Student: An aspartate sits in a strand of our target, the DUF1344 domain-containing protein from Pseudaminobacter manganicus, with the minibinder's tryptophan, phenylalanine and arginine gathered around it.

The target is: MVMSIPVSADTAEGTIRQIDLEALTMTLSDGRTYKLPGEINLDGLSVGMAVIVAYEEAGGENRITDMVFLDD

The starting binder is: HLKKAGVTLEELRIFLYKRKGSPVFRLNLEFEVKGRPVEVTFWPEDFNPLRARISRIARAIKRRFGVSSLVPGFSVDRIVKNALEMRREILQ

Here is the predicted structure of the unmutated complex.
């Protein structure tokens, strides 16, 4: 069989429901929690924003690698 | 302590930022899709996977807006080339 294990890098779309500054995480409307990058500009994040996140799943954690800010 | 570089391609603005002491850069792409502003941010440390990351996010944007192409300046190869040049400028 020539199938490789799928790379656990994917995208998700939603609105921001919660931002936890201590844990450096955010929860999207899809019900999942994502780990924010340490260099993120928090001034640019608000609850209610529409975003697309690219993330990697590892060790039970969804780490954001890239983000799209939608003008909604 | 924040270093910045930028370039404009056809209808695409690209910015790269680096804070002193951090191993991670911030790469911003700004453009419009169907007349709506879109901002994409990447936080690369290792630029080797950047091509794949840009390609993946571009596909997600195209799917979200129902378009087959983005702005004329949006070429993964050109974006990576310019990002690497800007990184060189910042690290000088």
């Amino acid at each position: 069989m020539v199938m490789s294990i799928p790379v656990s890098a994917d995208t998700a779309e939603g609105t921001i429901r919660q931002i936890d500054l201590e844990a450096l995480t955010m929860t999207l409307s899809d019900g999942r929690t994502y780990k924010l990058p340490g260099e993120i500009n928090l001034d640019g994040l608000s609850v209610g924003m529409a975003v697309i996140v690219a993330y990697e799943e590892a060790g039970g954690e969804n780490r954001i690698t890239d983000m799209v800010f939608l003008d909604d | 302590h924040l270093k910045k570089a930028g370039v404009t391609l056809e209808e695409l603005r690209i910015f790269l930022y680096k804070r002193k002491g951090s191993p991670v850069f911030r790469l911003n792409l700004e453009f419009e899709v169907k007349g709506r502003p879109v901002e994409v941010t990447f936080w690369p440390e290792d630029f080797n996977p950047l091509r794949a990351r840009i390609s993946r996010i571009a596909r997600a944007i195209k799917r979200r807006f129902g378009v087959s192409s983005l702005v004329p300046g949006f070429s993964v190869d050109r974006i990576v080339k310019n990002a690497l040049e800007m990184r060189r400028e910042i690290l000088q």

How do they meet?

Tutor: The binder's fourth strand pairs with the backbone of target Met67 and Phe69, beside that aspartate, Asp66, while its first helix covers the neighbouring sheet. All structures and outcomes here are computed predictions, so real binding may differ. Each candidate makes swaps in the template, the best binder so far.

Student: Val38, in the pairing strand, only grazes target Val68 and Phe69. What does Val38Trp do?

Tutor: It is predicted to be strongly deleterious. No reliable pose emerges, perhaps because the indole is too bulky here.

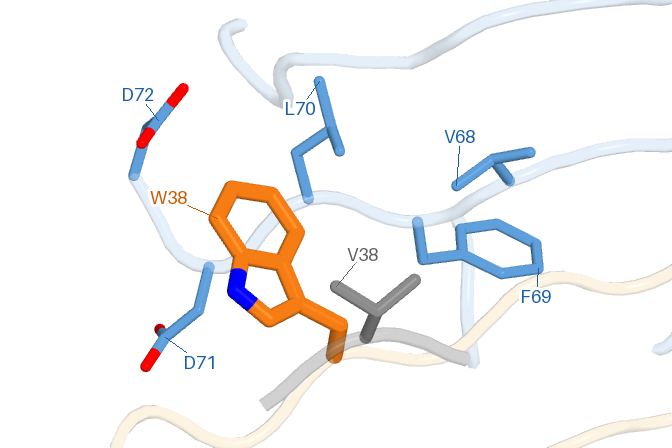
Val38Trp overlaid on the template's pose near target Val68 to Asp72, with the old side chain gray, the new orange and target residues blue. These views use one predicted model apiece and draw its polar contacts as dashes; only those that persist from model to model count as bonds in the text.

Student: And Val24Ile with Arg78Lys? Loop residue Val24 touches target Glu39, while Arg78, in the second helix, has no steady contact.

Tutor: The pair is predicted to be beneficial and becomes the template. Ile24 still touches target Glu39 and Lys78 finds no partner, so the contacts leave the gain unexplained.

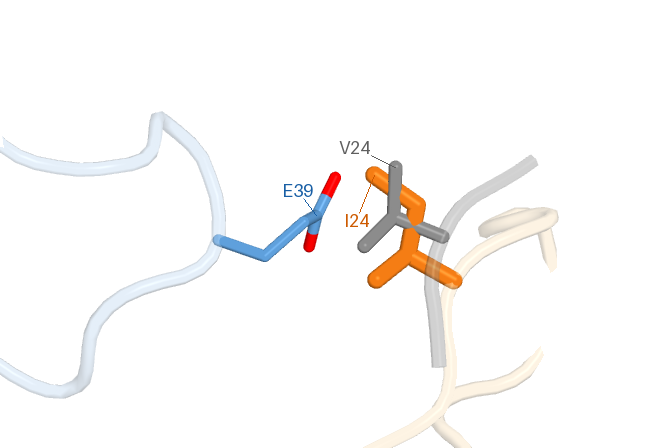
Val24Ile beside target Glu39.

Student: Strand residue Val40 rests on target Val68. What about Val40Tyr?

Tutor: The prediction is strongly deleterious. Tyrosine keeps that contact and hydrogen-bonds to target Asp66, but its ring may crowd the interface.

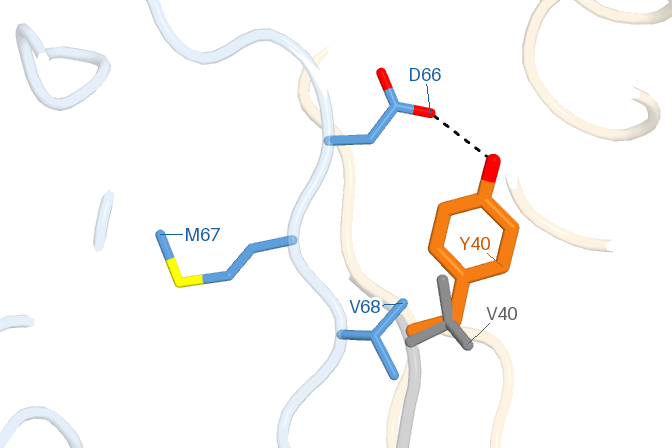
Val40Tyr with target Asp66, Met67 and Val68.

Student: Trp43Lys comes with Arg56Lys. Loop residue Trp43 touches target Pro37, Glu39, Ile40, Asp66 and Met67; helical Arg56 touches target Thr11 and salt-bridges to Asp66.

Tutor: Together they are predicted to be highly deleterious. Lys43 retains only target Ile40, and Lys56 meets target Ala9, Thr11 and Ala54 without the bridge. Losing either the broad ring or the charge pair could be responsible.

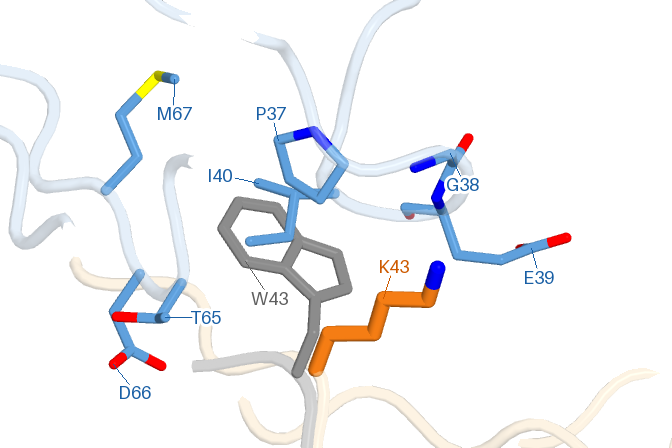
Trp43Lys among target Pro37, Glu39, Ile40, Asp66 and Met67.

Student: In the first helix, Ala60 touches target Thr11 and Phe65 touches target Leu70. How does Ala60Arg with Phe65Leu fare?

Tutor: A large deleterious effect is predicted. The binder has no dependable placement, and this candidate cannot separate the swaps.

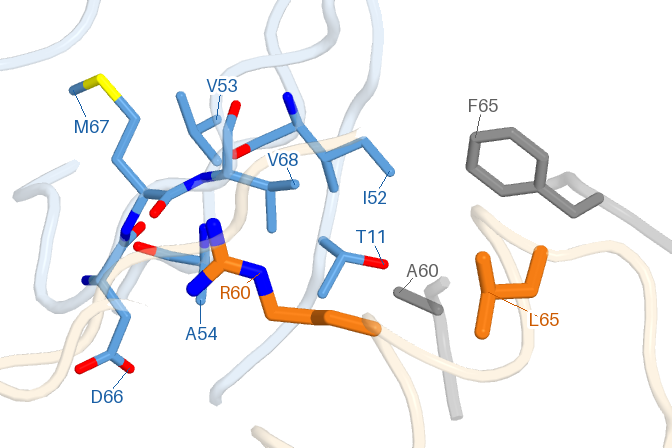
Ala60Arg and Phe65Leu overlaid near target Thr11, Ile52 and Val68.

Student: What of Arg56Lys with Arg63Tyr? Arg56 contacts target Thr11 and Asp66, while helical Arg63 just brushes that threonine.

Tutor: They are predicted to be severely deleterious, leaving the pose uncertain. Lysine may replace arginine poorly against the aspartate, though the tyrosine could contribute.

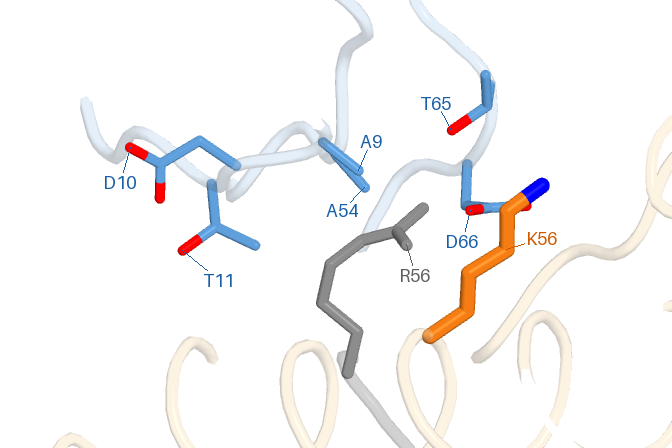
Arg56Lys overlaid near target Thr11 and Asp66.

Student: On the strand, Thr41 pairs with target Met67's backbone and Phe42 lies against target Asp66. Suppose we take Thr41Ile and Phe42Arg?

Tutor: That candidate is predicted to be strongly deleterious. No convincing complex forms; the missing aromatic ring is one possible cause.

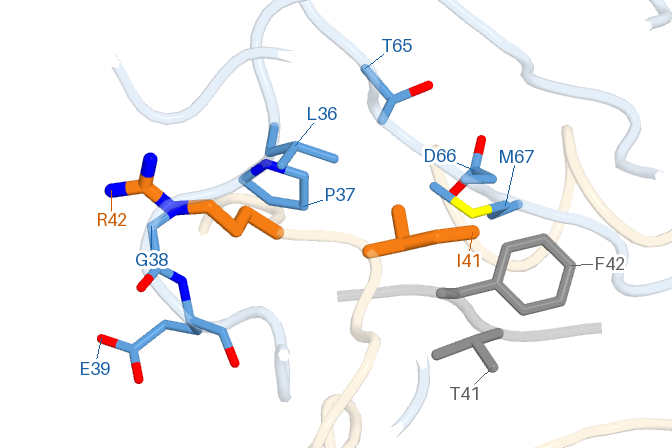
Thr41Ile and Phe42Arg overlaid near target Glu39, Asp66 and Met67.

Student: And Arg36Phe with Arg56Leu? Strand residue Arg36 bonds to target Asp71's backbone and salt-bridges to Asp72, as Arg56 does to target Asp66.

Tutor: Heavily deleterious, by prediction, with no trustworthy pose. Removing two positive charges probably suits this acidic surface poorly.

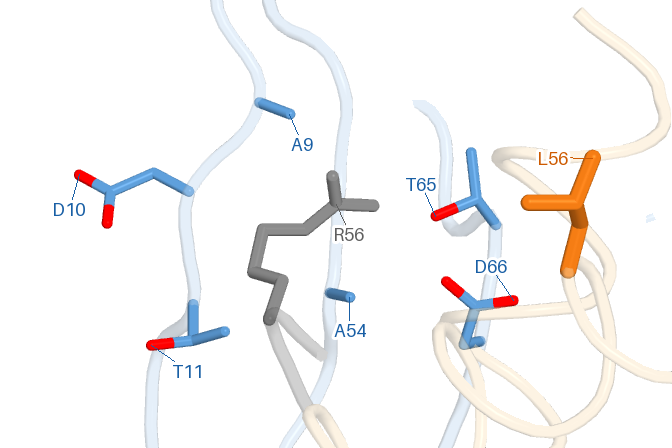
Arg56Leu overlaid near target Thr11 and Asp66.

Student: What does Ala60Met do alone, where alanine meets target Thr11?

Tutor: It is predicted to be very deleterious. Methionine touches target Ile52 instead, while binder Arg36, Arg56 and Ile57 lose target Asp72, Thr11 and Ala54, respectively. It seems to disturb the fit without offering a polar interaction in return.

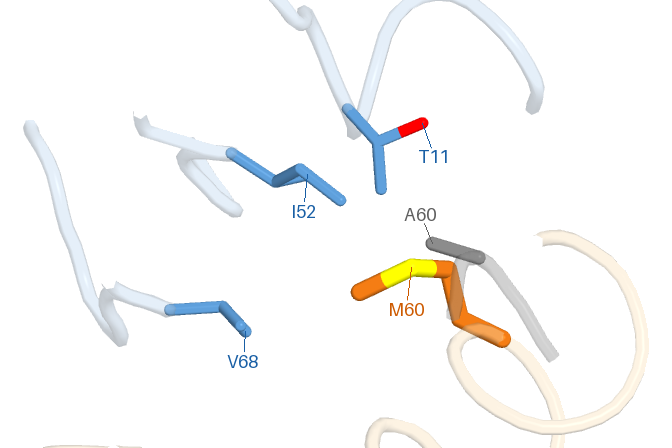
Ala60Met with target Thr11, Ile52 and Val68.

Student: Consider Glu39Asp with Arg63Glu. Binder Glu39 packs against target Phe69 and pairs with its backbone; Arg63 skims target Thr11.

Tutor: The predicted effect is neutral, so the template stays. Asp39 keeps the backbone bond without the packing, and Glu63 has no steady partner, suggesting neither original side chain is essential.

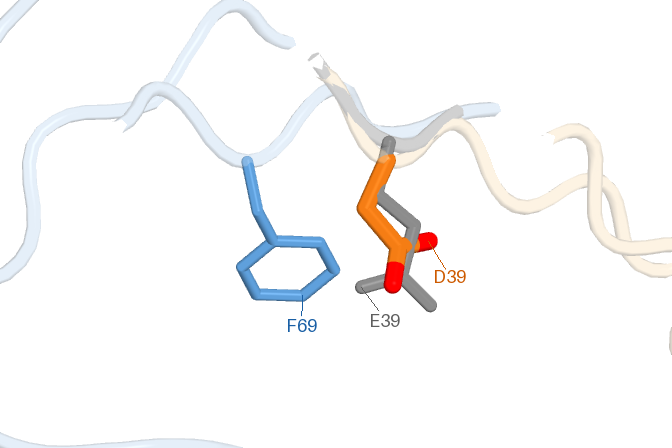
Glu39Asp beside target Phe69.

Student: How about Arg56Glu alone, at the contact with target Thr11 and Asp66?

Tutor: This swap is predicted to be sharply deleterious, and the pose is unresolved. A salt bridge presumably gives way to repulsion between carboxylates.

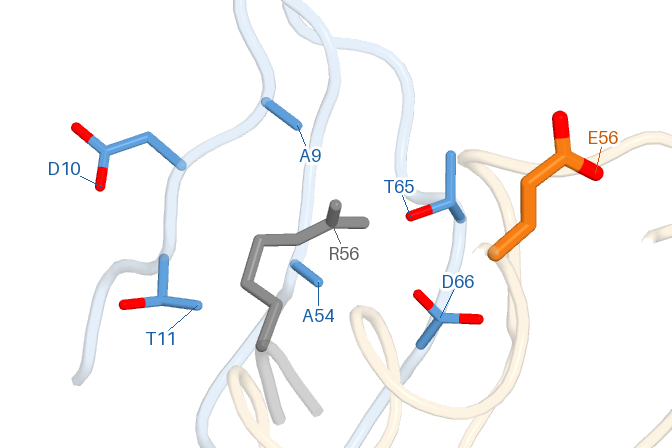
Arg56Glu overlaid near target Thr11 and Asp66.

Student: Then Arg36Ser with Arg53Lys? Arg36 holds target Asp71 and Asp72; helical Arg53 bonds to target Thr65's backbone and salt-bridges to Asp66.

Tutor: The prediction is strongly deleterious, without a credible pose. Serine lacks the charge and lysine offers fewer hydrogen bonds than arginine, so either might be at fault.

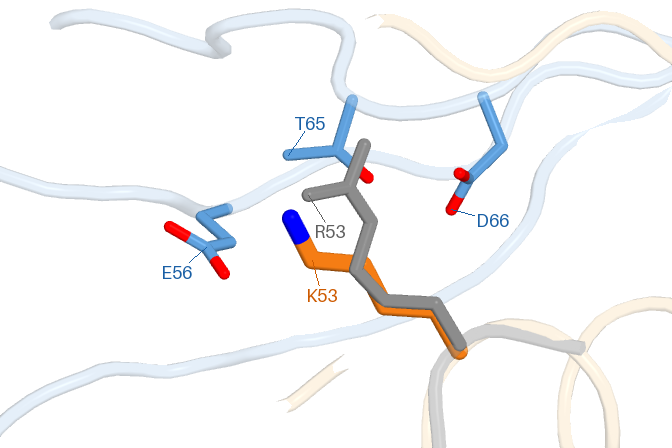
Arg53Lys with target Glu56, Thr65 and Asp66.

Student: What if Thr41Ile joins Ala60Arg, changing the residues that meet target Met67 and Thr11?

Tutor: This combination is predicted to be beneficial, and both swaps enter the template. Ile41 keeps the backbone bond and adds packing against target Phe69. Arg60 hydrogen-bonds to target Thr11, touches Ile52 and salt-bridges to Glu13. These gains apparently outweigh Arg36 losing target Asp72 and Arg56 losing target Thr11. The earlier setbacks with these swaps may therefore stem from their partners, Phe42Arg and Phe65Leu.

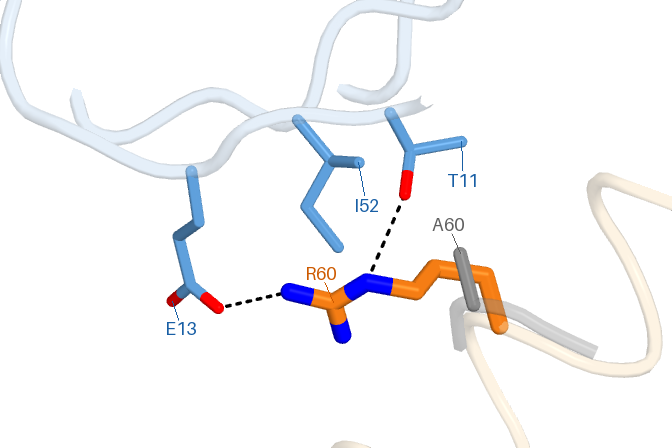
Ala60Arg with target Thr11, Glu13 and Ile52.

Student: Phe65 leans on target Leu70. What happens with Phe65Ile?

Tutor: It is predicted to be highly deleterious, with no reliable placement. As with leucine, a smaller aliphatic group probably cannot fill the ring's space.

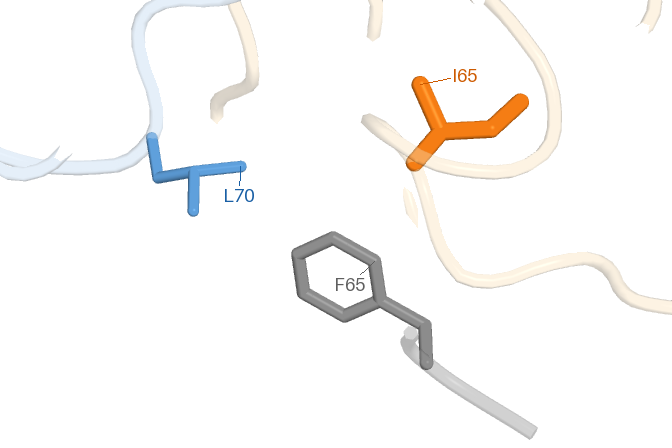
Phe65Ile overlaid near target Leu70.

Student: And Arg19Leu with Trp43Met? Arg19, in the second strand, now lacks steady contacts; Trp43 spans target Pro37, Ile40, Asp66 and Met67.

Tutor: A severely deleterious result is predicted, and the complex is ill-defined. Losing the indole is the likelier cause, though it isn't isolated.

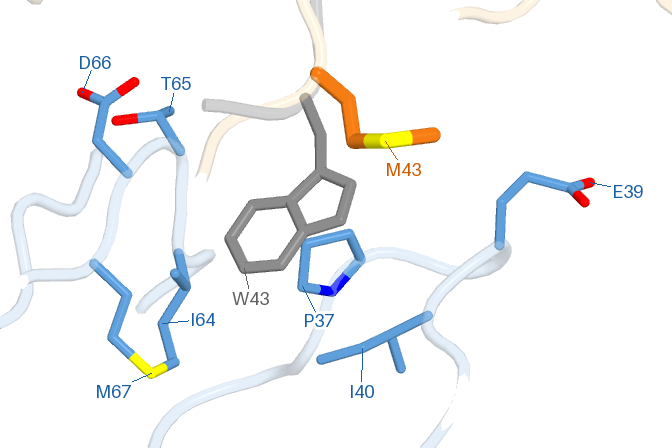
Trp43Met overlaid near target Pro37, Ile40, Asp66 and Met67.

Student: Phe42 sits against target Asp66. What about Phe42Lys?

Tutor: That is predicted to be strongly deleterious. No settled pose appears, echoing arginine here, so ring packing seems to matter more than an opposite charge.

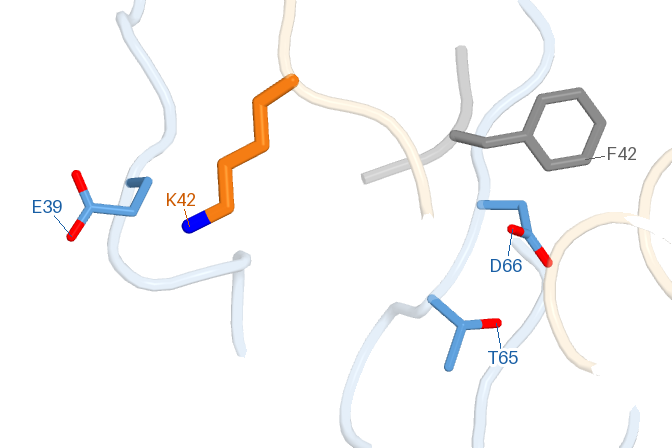
Phe42Lys overlaid near target Glu39, Thr65 and Asp66.

Student: Take Val38Ile with Arg56Leu. Val38 grazes target Val68 and Phe69, and Arg56 now bonds to target Thr65 and Asp66.

Tutor: The pair is predicted to be very deleterious. Ile38 brushes target Val68, and Leu56 rests on target Ala9 and Thr11. The binder shifts, with Ile57 losing its packing against target Asp66 and Arg64 against target Glu13. The missing Arg56 bridge plausibly lets it slide.

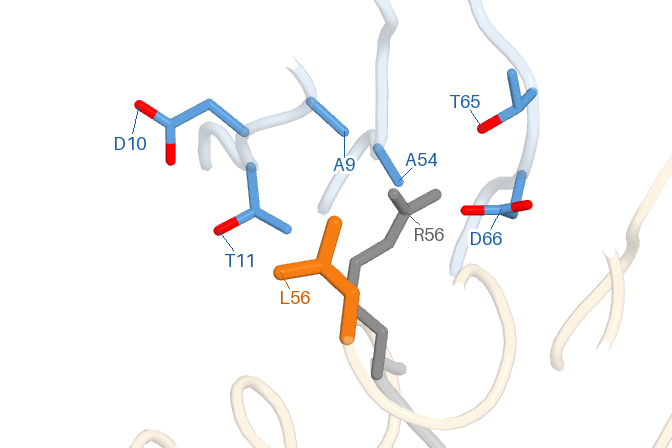
Arg56Leu with target Ala9, Thr11, Thr65 and Asp66.

Student: What does Val40Ala do to the position facing target Val68?

Tutor: It is predicted to be beneficial and joins the template. Alanine only skims target Met67 and Val68, while Arg56 regains target Thr11. Given tyrosine's result, a small residue may let the surfaces settle together.

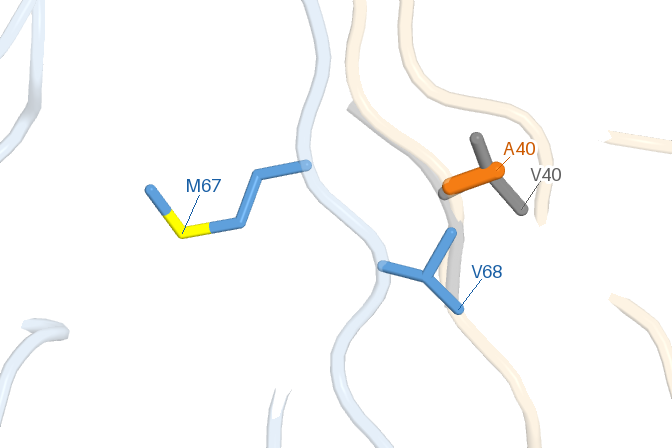
Val40Ala beside target Met67 and Val68.

Student: Ala52, in the first helix, has no steady target contact. And Ala52Gly?

Tutor: The prediction is strongly deleterious, with no dependable pose. Contacts don't explain it, but glycine may loosen the helix carrying binder Arg53 and Arg56.

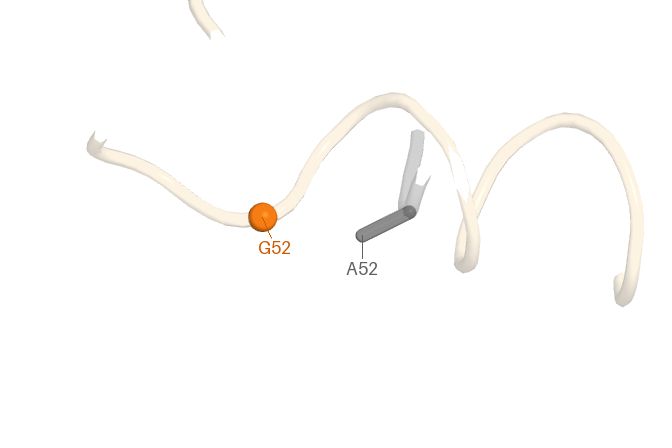
Ala52Gly overlaid on the template's pose, with no target residue close enough to draw.

Student: Which design comes out best overall?

Tutor: The one carrying Val24Ile, Val40Ala, Thr41Ile, Ala60Arg and Arg78Lys. It is predicted to be far better than the start, with a confidently modelled interface.

Its sequence is: HLKKAGVTLEELRIFLYKRKGSPIFRLNLEFEVKGRPVEAIFWPEDFNPLRARISRIARRIKRRFGVSSLVPGFSVDKIVKNALEMRREILQ

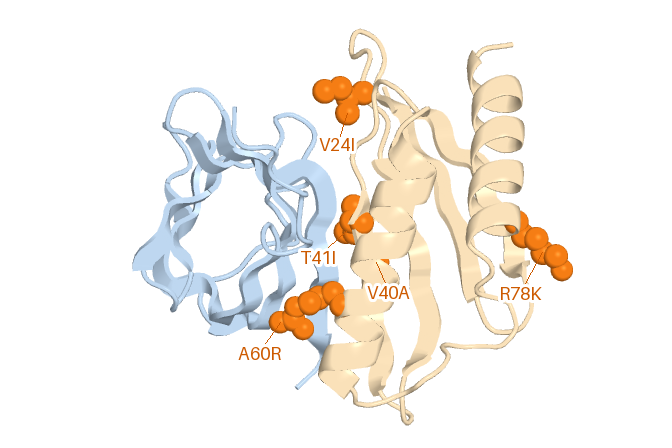
The final complex, with the target pale blue, the binder pale orange and side chains changed from the start as orange spheres.

Student: So what does this target want from a binder?

Tutor: The predictions favor a strand paired with target Met67 and Phe69, with a small side chain at binder position 40. They favor keeping the binder's aromatics: Phe42 against target Asp66, Trp43 across the patch around target Pro37 and Met67, and Phe65 on target Leu70. Along the helix, Arg53 and Arg56 pair with target Asp66, while Ile57 and Ile61 cover target Val68. Hydrophobic Ile41 on target Phe69 and Arg60 reaching target Glu13 are favored as a pair.

In the binder, they disfavor bulky rings at 38 and 40, positive charge at 42, an acid at 56, methionine at 60, smaller aliphatic groups at 65 and glycine at 52.